User: An exposed phenylalanine sits on a helix in this site on Trafficking protein particle complex subunit 2, facing a 92-residue helical minibinder.

Target: MATTASFVIVSRNDIPIYEAEVGSAAKKEEAAQQHQFILHAALDIVQDLAWTTSAMFLKSVDRFNDLVVSVYVTAGHTRLMLLHDSRNDDGIKSFFQEVHELYIKTLLNPLYLPGSRITSSHFDTKVRALARKYL

Starting binder: SSFLAEALRAALEFIKQIEEEARVRRYVRAFPRFYRWSVRRRLEENGGLDLELIRRARRIDDAQFEIIRRLIARNYRGDPEETVAKIVRRVQ

Predicted complex (target, then binder):
Amino acid sequence: MATTASFVIVSRNDIPIYEAEVGSAAKKEEAAQQHQFILHAALDIVQDLAWTTSAMFLKSVDRFNDLVVSVYVTAGHTRLMLLHDSRNDDGIKSFFQEVHELYIKTLLNPLYLPGSRITSSHFDTKVRALARKYL
Amino acid sequence: SSFLAEALRAALEFIKQIEEEARVRRYVRAFPRFYRWSVRRRLEENGGLDLELIRRARRIDDAQFEIIRRLIARNYRGDPEETVAKIVRRVQ
């Protein structure tokens, strides 16, 4: 299981709609803020890459020390983003694919306004279980 | 002491670790999005009742963010607390 795993879902308008710290290690608040800065700066890299590739899974868009930013870009331009120290690329891809399916189910709920924050405790529980399974 | 100061400190402590200037410019460019996200998160934690944060967030427009970005870019090699103080004094 990855020691560090900071996960965020970012809408097409660059607004974070879900955040979770899902790594095994406890994290200080200052480190959490810095990790979120890395994730948001990576959005500019993802935008630049979209001009050169149509790939949904971007294994490594940025690195900082032993941490990697991995991104999964949906057809609707929602970005699933993970800052992590995992070495299991297949696990990371599976995590993104299954969280994407959970996100699709959220979009199918007529009471959910696309682009708004995901506050469902069911969604949060499922994401954290997937992180334990694959990261 | 302001929330802007907190966000600036976090960003500057991170940016000063970066040797490559192209990477620094990317993080400097990203600061306004990071700040807006940080404000949103703080307001959600408080139930949206921090009137001072709301007022401060509304005062920082694109022109102010350009000043902030310039000051970060010119001062990130120096002491983060001195740079925070300089920026806060200029935009608040």

How do they meet?

Advisor: The binder's first two helices surround that residue, target F37, while arginines on helix 2 pair with nearby acidic side chains. All structures and binding effects described here are computed predictions, not measurements.

User: Round 1 edits the binder with A7M, F14V and W37A. What happens?

Advisor: On helix 1, A7 has no stable contact, while F14 rests against target Q34, F37, I38 and F64. On helix 2, W37 covers target P16, E19, Q36 and H40. The variant is predicted to bind far more weakly, with no reliable placement. Losing aromatic surface may be responsible, but the edits are not separated.

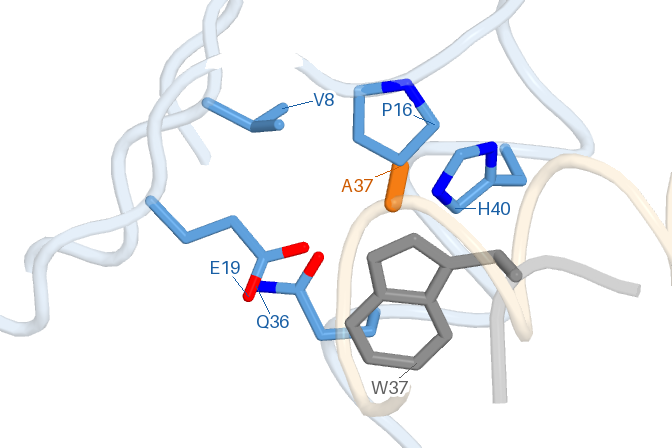
W37A overlaid on the earlier pose near target P16, E19, Q36 and H40, with the old side chain gray, the new one orange and target residues blue. Here and below, any dashes link polar atoms that lie close in one sampled model; the description keeps to bonds found in a majority of the models.

User: What about E13T, R33F and W37S in round 2?

Advisor: E13 grazes target E30 and Q34. R33 forms salt bridges with target D14 and D44, touches L43 and hydrogen-bonds to the backbone of H40, which binder W37 also contacts. Predicted binding is much weaker, and the docking is uncertain. Either the lost charge or the lost ring could matter.

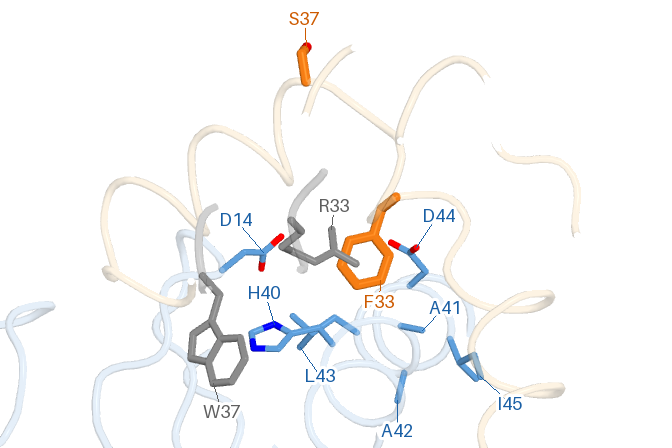
R33F and W37S on the earlier pose, with target D14, H40, L43 and D44.

User: And W37A alone, in round 3?

Advisor: This removes the ring lying across target P16, E19, Q36 and H40. That is enough for far weaker predicted binding, with no settled arrangement. A methyl group probably cannot replace tryptophan's broad face against the proline and histidine rings.

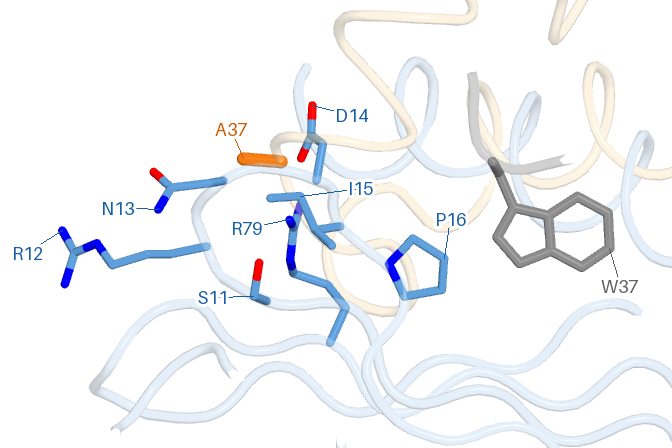
W37A on the earlier pose, with target D14, I15 and P16.

User: Round 4 is R41L. How does it fare?

Advisor: R41, on helix 2, only brushes target E19. The variant is predicted to bind much more weakly and cannot be placed reliably. A positive charge near that glutamate may help, though so light a contact hardly explains the size of the loss.

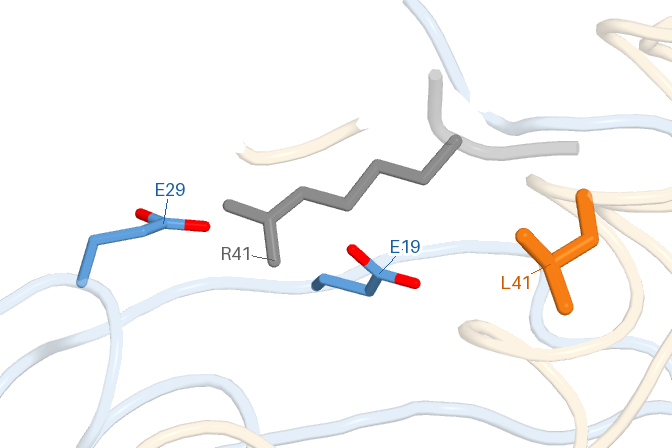
R41L on the earlier pose, with target E19 and E29.

User: What does F14I do in round 5?

Advisor: It replaces the ring against target Q34, F37, I38 and F64 with a branched aliphatic group. Modelled binding is far weaker, and no dependable complex emerges. Hydrophobicity alone seems insufficient at this patch, so shape probably matters.

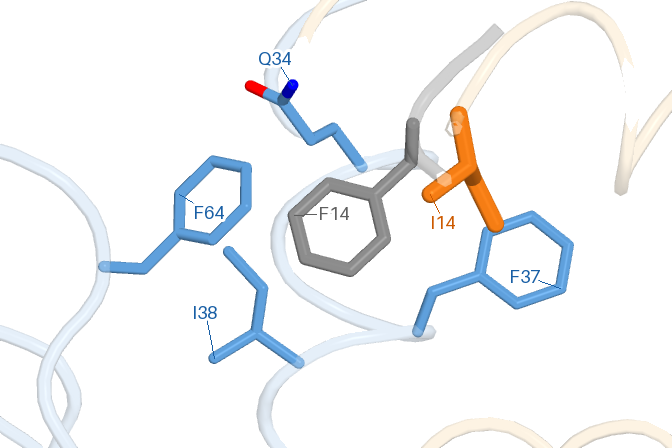
F14I with target Q34, F37, I38 and F64.

User: And A11W in round 6?

Advisor: A11, on helix 1, sets its methyl against target F37. With tryptophan there, the design is predicted to bind more tightly and becomes the current lead. W11 still touches target F37, plausibly covering more of its ring. Elsewhere, binder I18 gains contact with target F64, binder I15 leaves target F37, and binder Y27 loses its hydrogen bond to target D62.

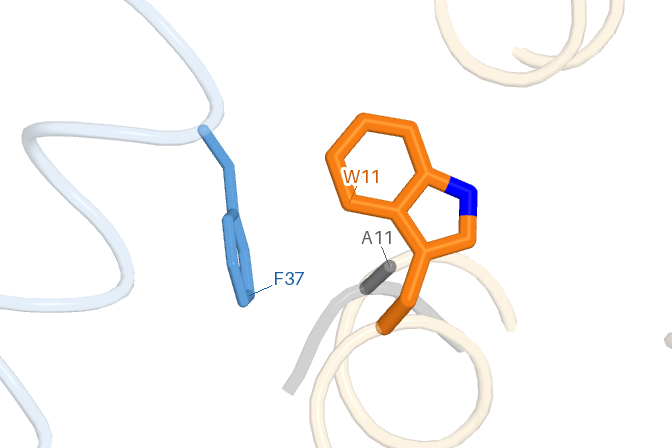
A11W beside target F37.

User: Round 7 applies W11A, F14V and W37A to that lead. What follows?

Advisor: W11 touches target F37, F14 meets the patch around target I38, and W37 keeps its earlier partners, now also hydrogen-bonding to target E19. The result is predicted to bind far more weakly, with no clear docking. Removing W37 could suffice, given round 3.

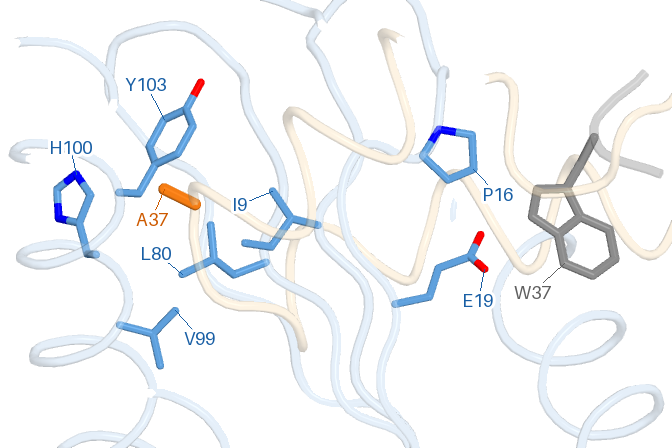
W37A on the earlier pose, with target I9, P16 and E19.

User: How about W11A, W37Q and R74E in round 8?

Advisor: The tryptophans contact target F37 and the P16 patch, respectively, while R74, on helix 4, has no lasting target partner. Much weaker binding is predicted, and the placement is unresolved. Glutamine can hydrogen-bond but lacks a broad ring, a possible cause that this combination cannot isolate.

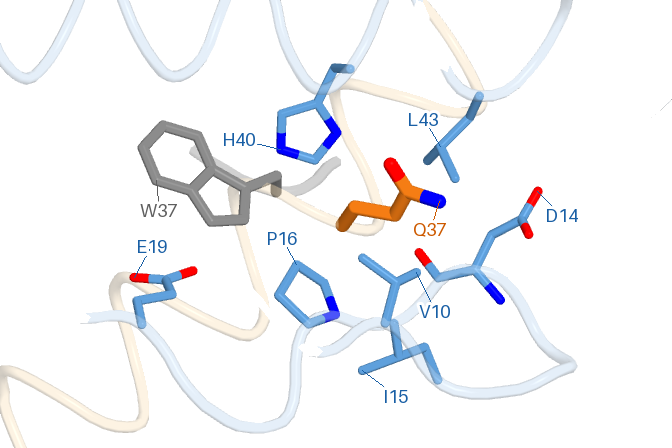
W37Q on the earlier pose, with target P16, E19 and H40.

User: What comes of round 9, with F14A, R23P and R41K?

Advisor: F14 sits on the hydrophobic patch. R23, on helix 2, pairs with target D62, hydrogen-bonds to the R63 backbone and touches F64. Binder R41 now forms a salt bridge with target E19. This variant is expected to bind far more weakly and has no trustworthy pose. Alanine gives up packing surface, while proline removes a charge and may distort the helix, but their shares are unknown.

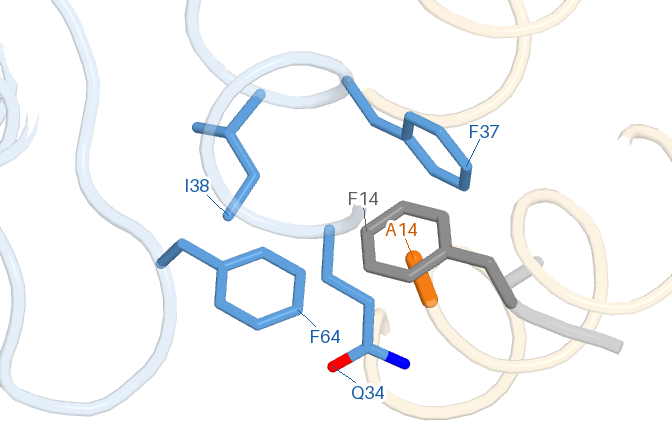
F14A with target Q34, F37, I38 and F64.

User: And F14Y, R23H and R40T in round 10?

Advisor: F14 and R23 have those same partners. R40, on helix 2, hydrogen-bonds to the backbone of target P16, close to the like-charged target R117. Computed binding is much weaker, without a convincing arrangement. A hydroxyl may suit the hydrophobic patch poorly, or histidine may fail to replace the salt bridge.

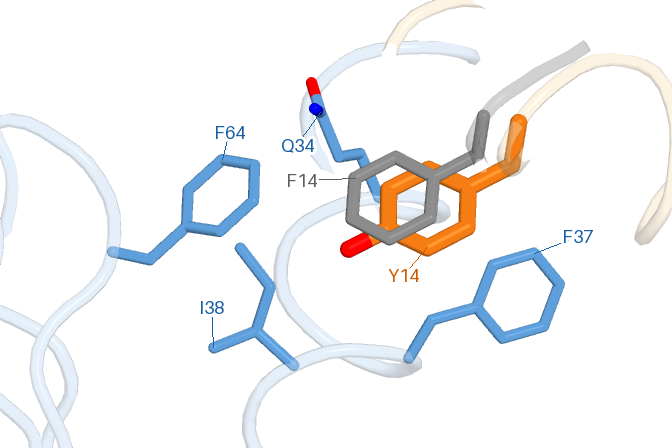
F14Y with target Q34, F37, I38 and F64.

User: Round 11 makes W37A alone in the current lead. What happens?

Advisor: W37 lies against target P16, Q36 and H40 and hydrogen-bonds to E19. Without it, the design is again predicted to bind far more weakly, with no definite placement. Tryptophan at binder position 11 apparently cannot compensate.

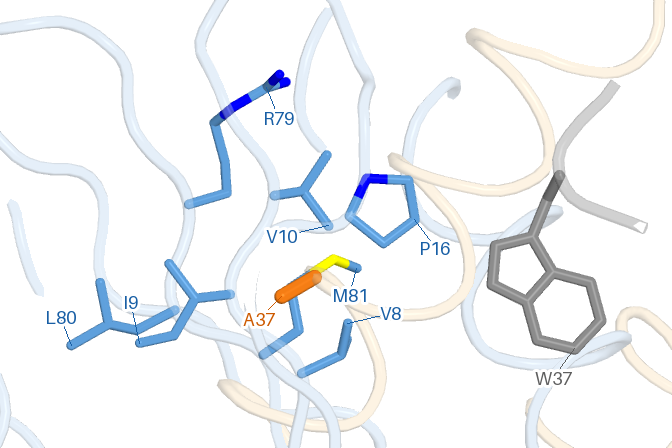
W37A on the earlier pose, with target V8, I9, V10 and P16.

User: What about W11A, F14V and R56E in round 12?

Advisor: W11 touches target F37, and F14 touches target Q34, F37, I38 and F64. R56, on helix 3, has no persistent target contact. The variant is predicted to bind far more tightly and becomes the current lead, carrying all three edits forward.

A11 and V14 keep their predecessors' partners. Binder A10, E13 and I15 gain contacts with target Q33, Q34 and F37, respectively, while binder R33 loses its salt bridge to target D14. Smaller side chains may let helix 1 settle closer, with valine fitting where the longer isoleucine does not. R56E could also act through the fold or overall charge, so no single edit earns the credit.

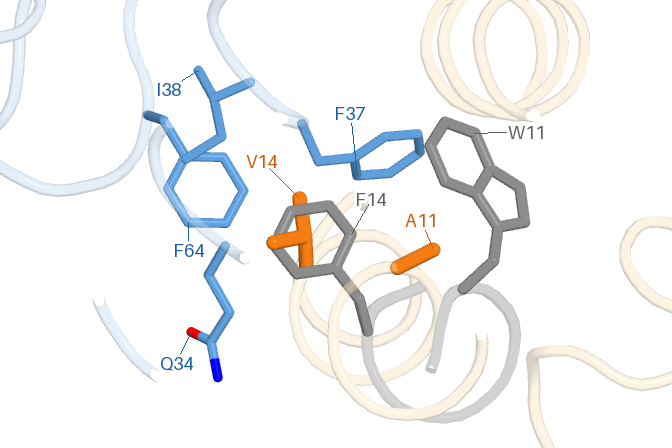
F14V and W11A with target Q34, F37, I38 and F64.

User: How does W37T fare in round 13?

Advisor: W37 now rests on target P16, E19 and H40. Threonine gives far weaker predicted binding and an uncertain pose. Like alanine, it is probably too small to span that surface.

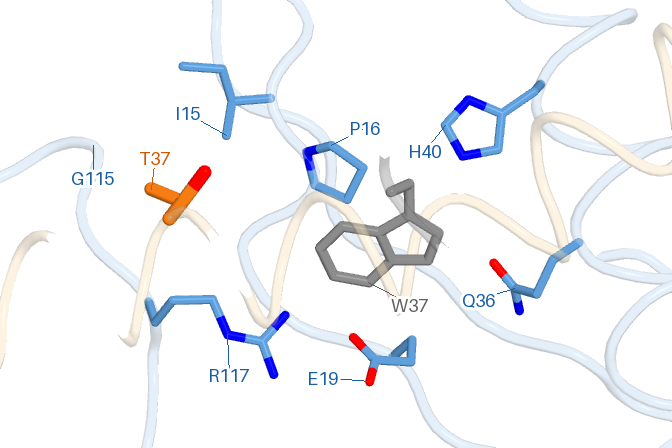
W37T on the earlier pose, with target P16, E19, Q36 and H40.

User: And E13I, V14I and Y27E in round 14?

Advisor: E13 touches target Q34, and V14 occupies the hydrophobic patch. Y27, on helix 2, lies against target F37, I38 and A41 and hydrogen-bonds to D62. The combination is predicted to bind much more weakly, with no reliable docking. Glutamate at position 27 would bring negative charge near hydrophobic residues and an aspartate, though round 5 makes isoleucine at 14 a suspect too.

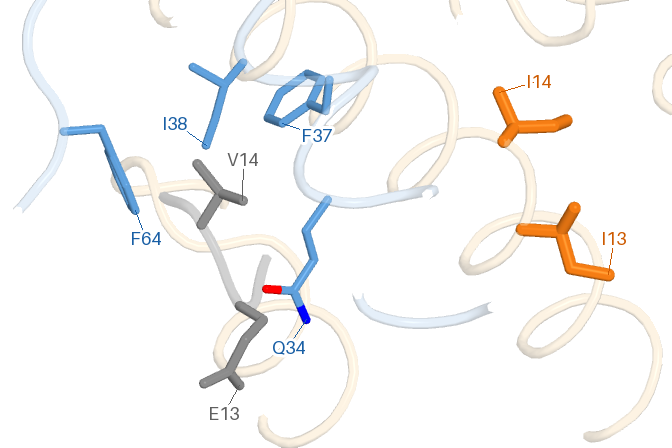
V14I and E13I on the earlier pose, with target Q34, F37, I38 and F64.

User: Round 15 combines E13P, F34S and R40K. What follows?

Advisor: E13 meets target Q34, and R40 bonds to the target P16 backbone. F34, on helix 2, nestles among target Q33, Q36, F37 and H40. Binding is modelled as far weaker, and the complex is poorly defined. Proline may disrupt helix 1 and serine may leave a gap, but neither is tested alone.

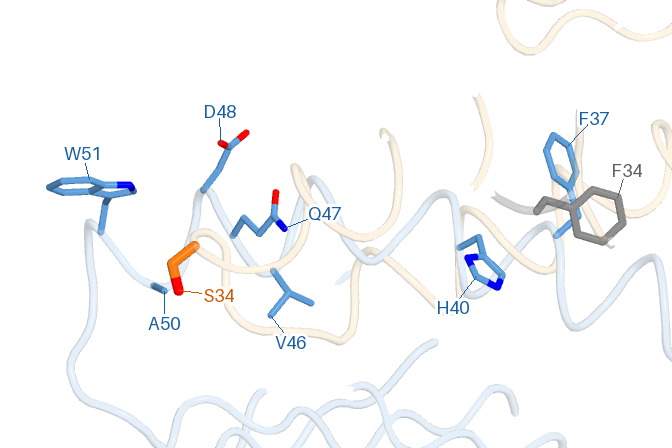
F34S on the earlier pose, with target F37 and H40.

User: What does E6I do in round 16?

Advisor: E6, on helix 1, just skims target Q33. Predicted binding is about the same, so the current lead stays. Isoleucine skims that glutamine too, while binder E13 loses contact with target Q34. Position 6 seems too peripheral to matter much.

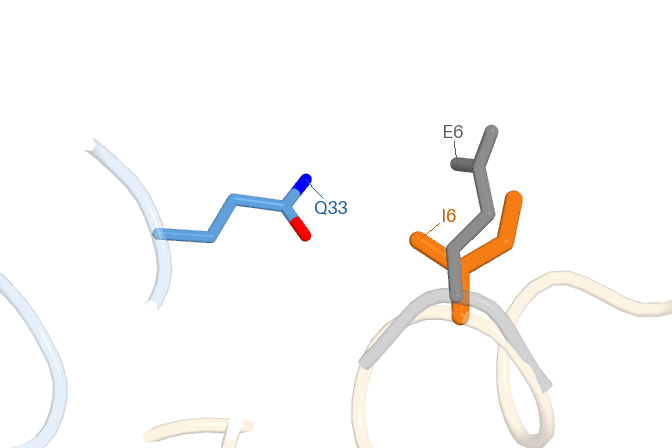
E6I beside target Q33.

User: And V84A in round 17?

Advisor: V84, on helix 5, makes no sustained contact with the target. The variant is predicted to bind about as tightly and is not kept. A84 also stays clear of the target. Binder E13 and F31 lose contacts with target Q34 and F37, and binder R33 loses a hydrogen bond to target H40, apparently at little cost.

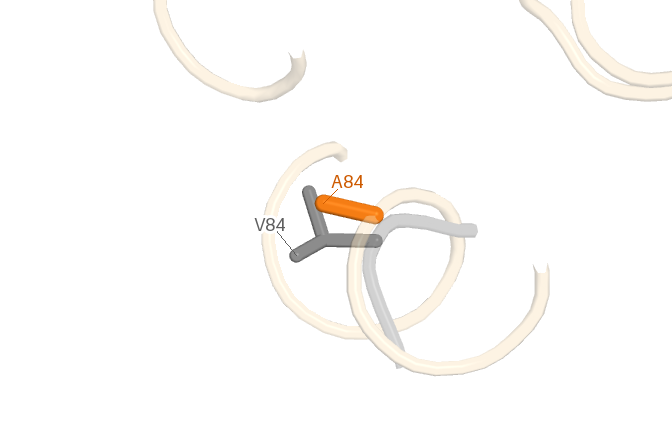
V84A, with no target residue near enough to draw.

User: How about R40I in round 18?

Advisor: R40 donates a hydrogen bond to the backbone of target P16. Computed binding is essentially unchanged, and the current lead stands. Isoleucine finds no stable partner, and binder R33 again loses a hydrogen bond to target H40. Both bonds therefore appear dispensable.

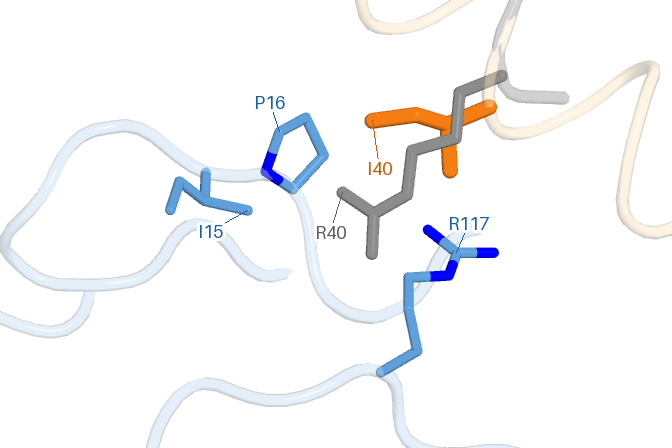
R40I with target I15, P16 and R117.

User: Which design ranks best overall?

Advisor: The round 12 design, which is predicted to bind far more tightly than the start and differs from it only by F14V and R56E.

Its sequence: SSFLAEALRAALEVIKQIEEEARVRRYVRAFPRFYRWSVRRRLEENGGLDLELIREARRIDDAQFEIIRRLIARNYRGDPEETVAKIVRRVQ

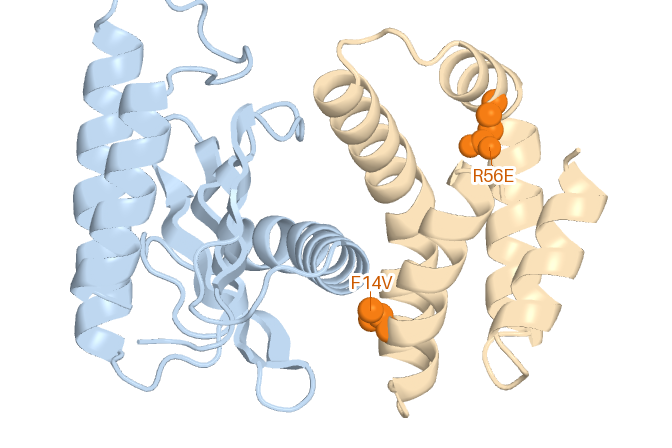
The whole final complex, with the target pale blue, the binder pale orange and the side chains changed by F14V and R56E as orange spheres.

User: What does this target want from a binder?

Advisor: The predictions most clearly favor tryptophan at binder position 37, against target P16, E19 and H40. Around target F37, I38 and F64, they favor a closely fitted hydrophobic surface. The best design uses compact A11 and V14 on helix 1, although tryptophan at 11 helps when position 14 is phenylalanine. Binder Y27 and F34 add aromatic packing, but are changed only alongside other edits.

Around that core, the favored design pairs arginines with acids: binder R23 and R26 with target D62, binder R33 with target D44, and binder R41 with target E19. Of these, only R41 is tested alone.

Binder positions 6, 40 and 84 tolerate the single edits tried. The predictions argue against shrinking W37, against isoleucine at 14 or leucine at 41 and, less certainly, against proline in the contacting helices or an acid at 27.